The starting design is an 89-residue minibinder that lays its first strand alongside a strand of its target, a natural product from Bacteroidota. Backbone hydrogen bonds join the strands, and the binder's second helix covers the neighbouring surface.

Target sequence: MRFQIKKITLNIEGKEVVAIPVSDEELNKVKIHLEKSYKDKECTCGDQWCSPDGFWWVCSLGRENNCIWFKTDWRCNP

Starting binder: GLISFRWQVEVPEEVIPAFKRLLEEFRKRGKGYGEKPVRFGKDEAILSLSPENEDGSIYRIEVKAPSWEVANKGLEVLQELVEELAKEQ

Here is the predicted structure of the unmutated complex.
């Protein structure tokens, strides 16, 4: 019954950033780092995290009324 | 200042009438542009939505907010409004 988010576009200070859902494969690759940096691997909507490969992830609403990670192409220092 | 956050969403067929009705309600109450302000303490967010195709199966949800956290609270309000309208159908 829920609408499904396909992507997020953020317009911050005139700069457009696109975020797409993080795949299960990518989540598995960073699983250990999430546990070290983010105690419960599951996120709260509104959270942000700098992934080990140096990209910002943002947490927002997923398909089943849950919060999931979306990956952006913005750089950050892990 | 307010930052613009946008979600591109796929709308299941059974929910399309609720989205259309919600857009009509926003347009009646907004200043003709389909915007709905909501408040969270001292913070305010401005919700809006627009169809991206003719059959209403894809929408853009926009929340203008001071932060990502407030924007997501605005998205949750919009989801609740859609669910209320969908239950009335």
């Amino acid at each position: 019954m829920r609408f499904q988010i396909k992507k997020i576009t953020l317009n911050i200070e005139g700069k457009e950033v696109v975020a797409i859902p993080v795949s299960d494969e990518e989540l598995n690759k960073v699983k250990i780092h999430l546990e070290k940096s983010y105690k419960d691997k599951e996120c709260t909507c509104g959270d942000q995290w700098c992934s080990p490969d140096g990209f910002w992830w943002v947490c927002s609403l997923g398909r089943e009324n849950n919060c999931i990670w979306f990956k952006t192409d913005w750089r950050c220092n892990p | 200042g307010l930052i613009s956050f946008r979600w591109q969403v796929e709308v299941p067929e059974e929910v399309i009438p609720a989205f259309k009705r919600l857009l009509e309600e926003f347009r009646k109450r907004g200043k003709g542009y389909g915007e709905k302000p909501v408040r969270f303490g001292k913070d305010e967010a401005i919700l809006s939505l627009s169809p991206e195709n003719e059959d209403g199966s894809i929408y853009r949800i926009e929340v203008k907010a001071p932060s990502w956290e407030v924007a997501n609270k605005g998205l949750e309000v919009l989801q609740e409004l859609v669910e209320e309208l969908a239950k009335e159908q």

All structures and binding effects here are computed rather than measured. Each trial mutates the best binder so far, called the reference.

Trial 1. What follows from F to L at position 5, E to A at 10, P to L at 12 and F to M at 19? F5 touches target L10, E10 forms a salt bridge with target K6, and the others meet target F3.

Prediction: The set is expected to hurt. No reliable pose emerges, though smaller replacements for both phenylalanines may loosen packing.

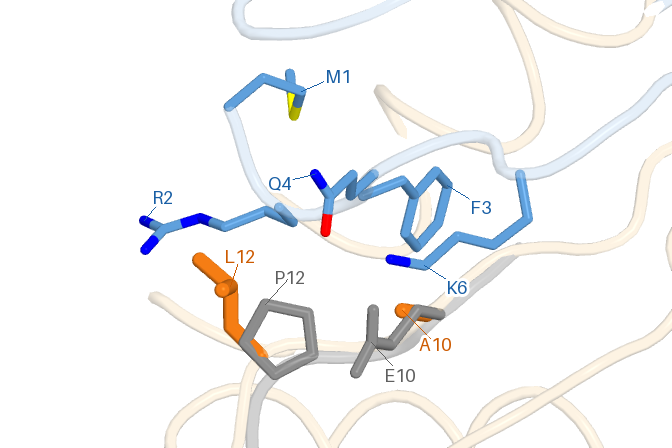
Mutations E to A at 10 and P to L at 12 appear near target R2, F3 and K6, with old side chains gray, new ones orange and target residues blue. Dashes in these pictures mark polar contacts in a single prediction; the text goes by what most predictions agree on, which may be fewer bonds.

Trial 2. How does the first strand take I to K at position 3, S to L at 4, Q to Y at 8 and E to L at 10? The originals contact target I12, N11, K7 and K6, respectively.

Prediction: Predicted affinity decreases. The binder cannot be placed with confidence, leaving the cause open.

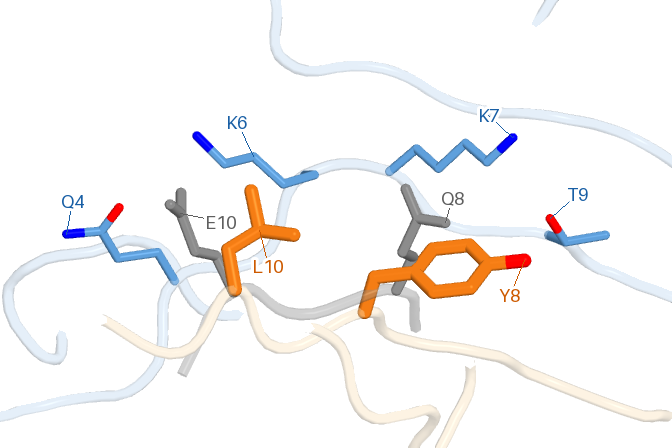
Mutations Q to Y at 8 and E to L at 10 are overlaid on the reference pose near target K6 and K7.

Trial 3. What about W to F at position 7, Q to E at 8, E to A at 10 and N to T at 72? W7 and N72 hydrogen-bond to target S60, while Q8 and E10 pair with the target strand.

Prediction: Predicted affinity holds about steady, and the reference stays. The S60 bonds and K6 salt bridge disappear, but strand pairing survives and F7 packs against target I5 and I8, suggesting these contacts matter more.

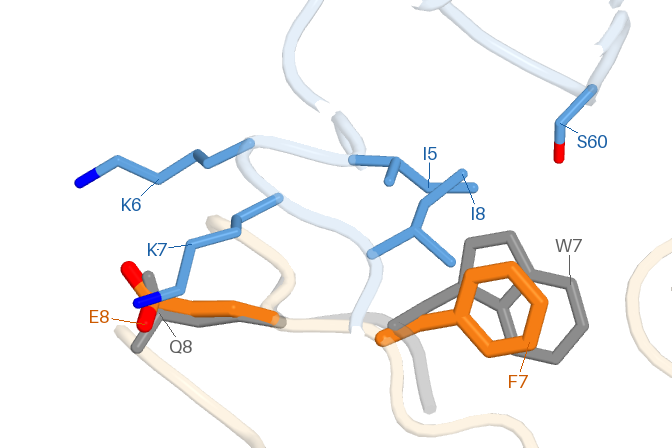
Mutations Q to E at 8 and W to F at 7 appear with target I5, K7, I8 and S60.

Trial 4. What do V to N at position 15 and Q to T at 79 do? V15, in the first helix, touches target M1; Q79, in the second, contacts target F3, L61 and N65.

Prediction: Predicted affinity increases, and both mutations enter the reference. N15 hydrogen-bonds to the backbone and side chain of target R2, while T79 only grazes target F3. The amide's bonds, impossible for valine, may outweigh the lost packing.

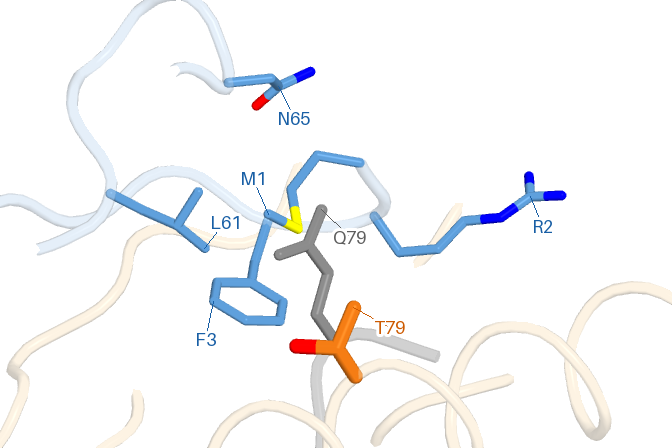
The mutation Q to T at 79 appears with target F3, L61 and N65.

Trial 5. What comes of Q to T at position 8, N to D at 15, F to M at 19 and L to V at 75? Q8 pairs with target K6 and K7, N15 and F19 contact target R2, and L75 brushes target F3, I5 and L61.

Prediction: These mutations are expected to hurt. Strand pairing persists, but D15 and M19 lose target R2. Aspartate lacks asparagine's side-chain hydrogen-bond donor, which may contribute.

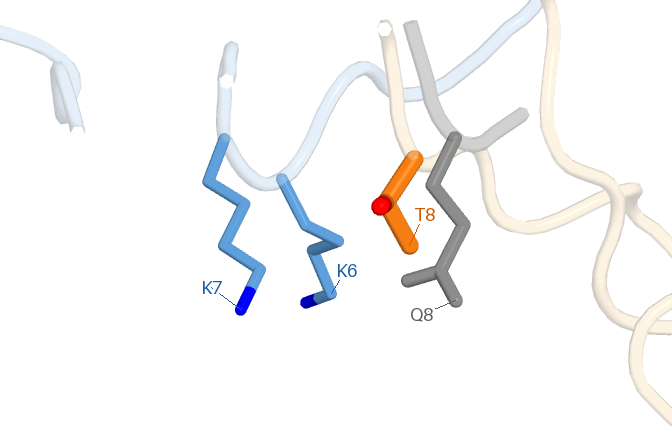
The mutation Q to T at 8 sits beside target K6 and K7.

Trial 6. How do S to F at position 4, R to Y at 6, N to Y at 15 and W to S at 68 fare? The first three contact target N11, E16 and R2, respectively; W68 spans a patch including target I8, L10 and V58.

Prediction: Predicted affinity decreases, with no dependable pose. Serine may be too small and polar for that patch.

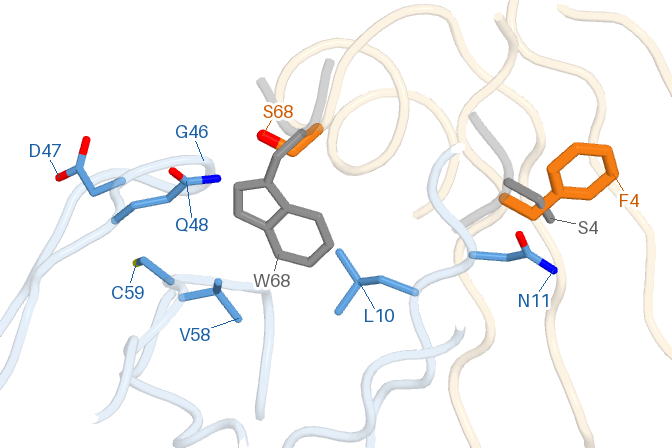
Mutations W to S at 68 and S to F at 4 appear with target L10, N11 and V58.

Trial 7. What happens with F to Q at position 19 and A to R at 86? Both originals touch target R2, and F19 also meets target F3.

Prediction: The pair is expected to hurt. The pose is uncertain, but arginine might repel target R2, and glutamine sacrifices an aromatic surface.

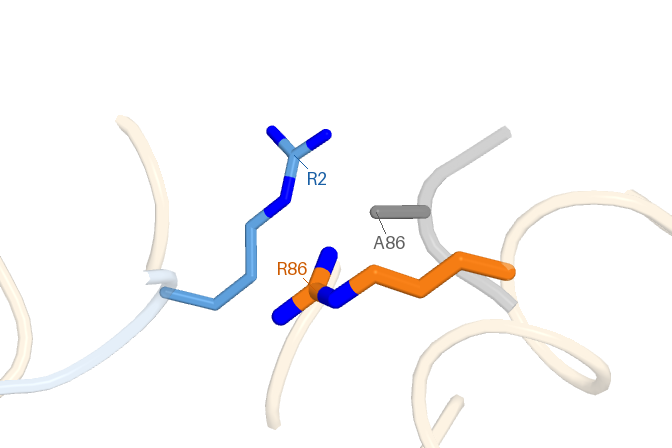
The mutation A to R at 86 is overlaid on the reference pose beside target R2.

Trial 8. What results from W to F at position 7, E to R at 76 and V to I at 82? W7 contacts target I5, I8 and S60, E76 has no consistent partner, and V82 touches target R2.

Prediction: Predicted affinity increases greatly, and all three carry forward. F7 retains target I5 and I8, R76 reaches target L61, and I82 adds target F3. Broader helix packing is a plausible cause, though no mutation is isolated.

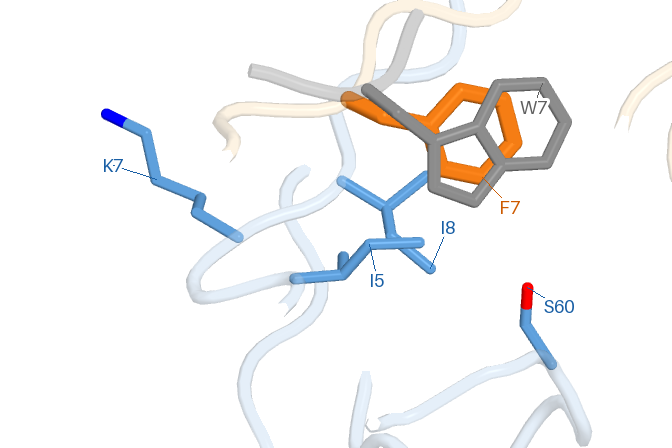
The mutation W to F at 7 appears among target I5, I8 and S60.

Trial 9. What of N to L at position 72 and T to D at 79? N72 hydrogen-bonds to target S60, and T79 rests against target F3 and E64.

Prediction: Together they are expected to hurt. L72 still packs against target C45 and S60, and D79 meets target M1 and F3. Losing the hydrogen bond may matter here, although trial 3 tolerates that loss.

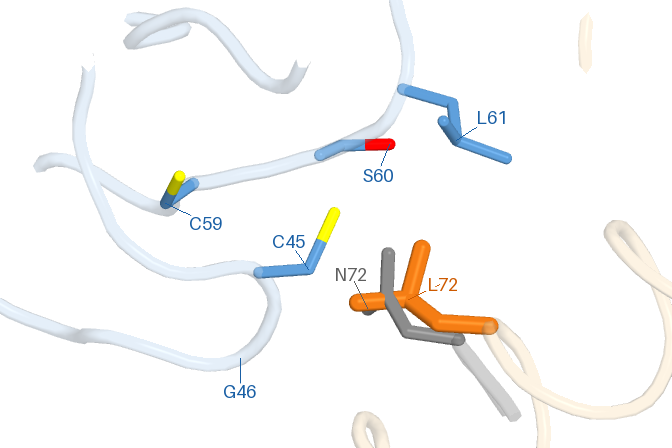
The mutation N to L at 72 appears with target C45, S60 and L61.

Trial 10. How does the binder respond to F to L at position 5, E to W at 69 and L to Y at 75? F5 touches target L10, E69 skims target G46, and L75 meets target L61.

Prediction: Predicted affinity decreases sharply. Without a trustworthy pose, crowding by two bulkier helix residues is only a guess.

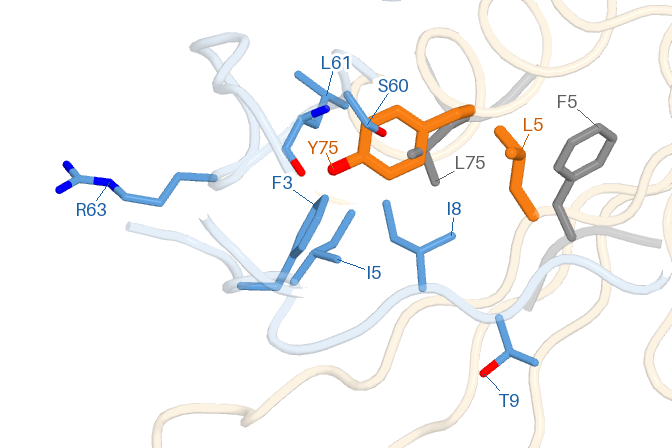
Mutations L to Y at 75 and F to L at 5 are overlaid on the reference pose near target F3, I8 and L61.

Trial 11. What follows from I to L at position 3, P to V at 12 and A to M at 86? I3 grazes target N11 and I12; the others touch target R2.

Prediction: Little change is expected, and the reference stands. V12, with the backbone NH that proline lacks, bonds to the backbone of target R2. N15 loses hydrogen bonds, perhaps cancelling the gain.

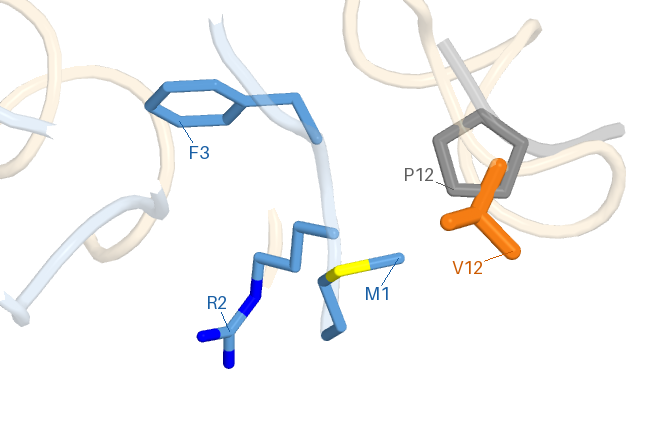
The mutation P to V at 12 lies beside target M1, R2 and F3.

Trial 12. What do R to E at position 60 and L to V at 78 do? Neither original touches the target consistently.

Prediction: Predicted affinity is essentially unchanged, so neither is kept. The replacements also lack lasting target contacts, which probably explains it.

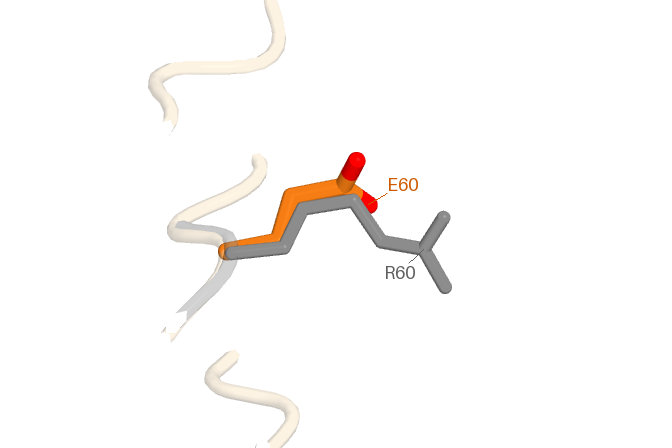
The mutation R to E at 60 has no target residue near enough to draw.

Trial 13. What about E to A at position 10, L to V at 75, T to D at 79 and A to L at 86? The originals touch target K6, L61, F3 and R2, respectively.

Prediction: The set is expected to help and becomes the reference. A10 keeps strand pairing without the salt bridge, V75 contacts target F3 and L61, and L86 rests on target R2. D79 forms a salt bridge with that arginine, a possible benefit absent in trial 9.

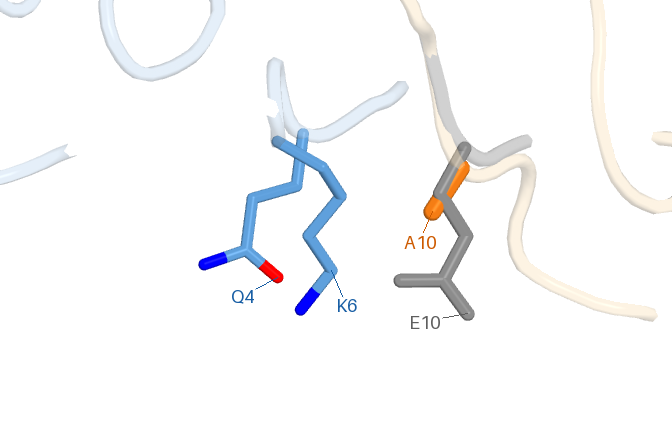
The mutation E to A at 10 appears with target Q4 and K6.

Trial 14. How do W to L at position 68 and N to L at 72 fare? W68 covers target I8, L10, V58 and S60; N72 hydrogen-bonds to target S60 and L61.

Prediction: Predicted affinity stays level, and the reference remains. L68 touches target G46 and V58, and L72 packs against target C45, S60 and L61. Hydrophobic contact may compensate for the lost ring and bonds.

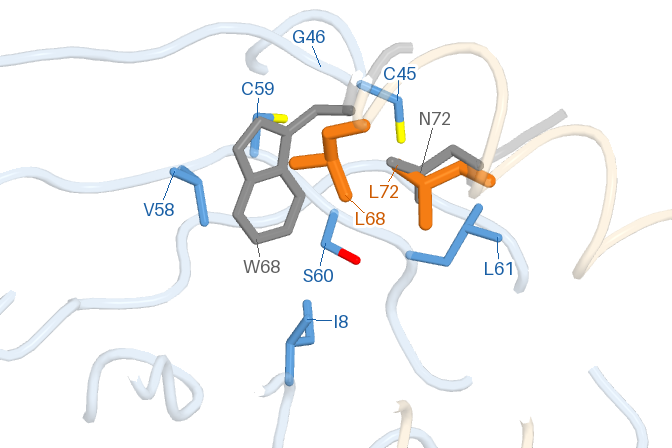
Mutations N to L at 72 and W to L at 68 appear with target C45, V58 and S60.

Trial 15. What comes of I to Q at position 3, A to Q at 10, E to I at 14 and E to M at 83? The originals touch target L10, K6, M1 (faintly) and R2, respectively.

Prediction: No clear effect is expected, and none is kept. Q10 and M83 preserve their contacts while Q3 and I14 make little or none, suggesting tolerant positions.

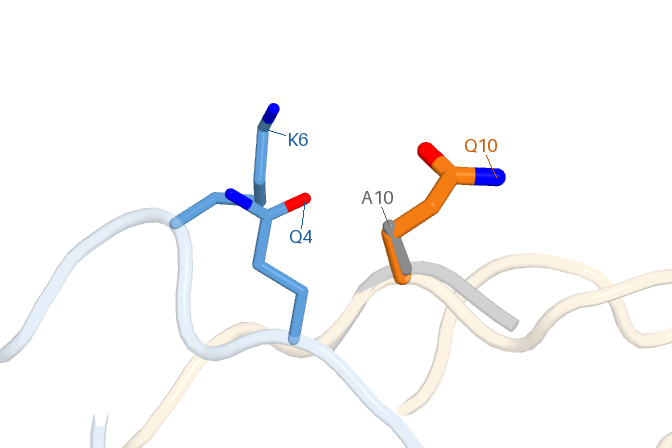
The mutation A to Q at 10 sits beside target Q4 and K6.

Trial 16. What happens with F to I at position 5, R to L at 6 and N to A at 72? F5 touches target L10, R6 target T9, and N72 target C45, S60 and L61.

Prediction: A large decrease in predicted affinity follows. Binder I5 still packs and L6 still pairs, but A72 scarcely reaches the target, and D79 loses its salt bridge. A gap under the helix may be partly responsible.

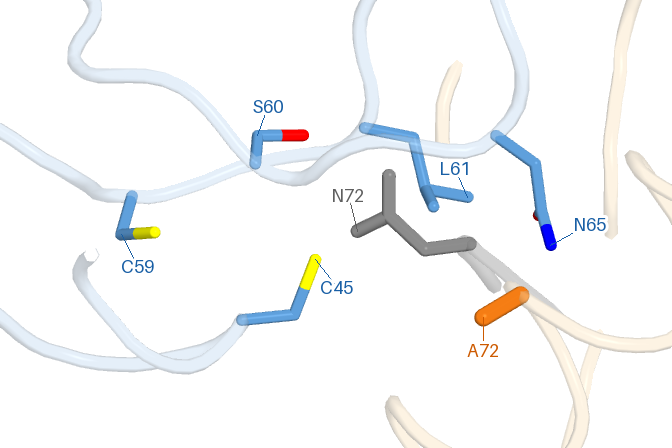
The mutation N to A at 72 appears with target C45, S60 and L61.

The best design comes from trial 13, retains the gains of trials 4 and 8, and is predicted to bind far better than the start.

Final binder: GLISFRFQVAVPEENIPAFKRLLEEFRKRGKGYGEKPVRFGKDEAILSLSPENEDGSIYRIEVKAPSWEVANKGVRVLDELIEELLKEQ

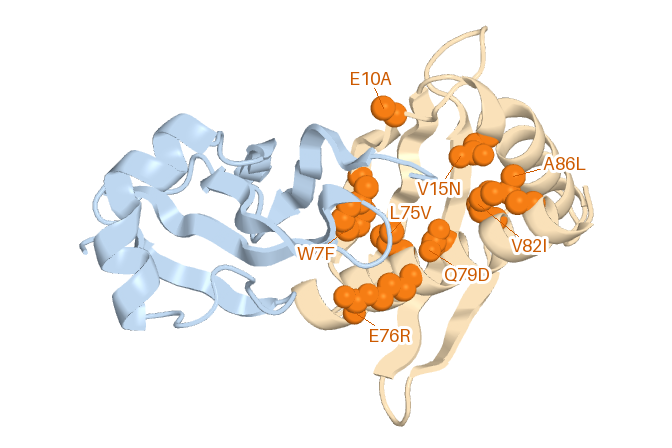
The final complex shows the target in pale blue and the binder in pale orange, with side chains that differ from the start as orange spheres.

The predictions favor a binder strand that pairs through positions 6, 8 and 10, with phenylalanines at 5 and 7 against target L10, I5 and I8. Around target M1, R2 and F3, they favor a hydrogen-bonding amide at binder position 15, phenylalanine at 19, and an aspartate at 79 when it can reach the arginine. Along the second helix, they favor a sizeable hydrophobic residue at 68, enough side chain at 72 to meet target S60, and a compact aliphatic residue at 75 beside arginine at 76, both against target L61.

Because mutations come in groups, the cautions are tentative: the predictions disfavor sets that replace F5 or F19, shrink 68 to serine or 72 to alanine, add bulky aromatics at 69 and 75, or place a positive charge at 86 beside target R2.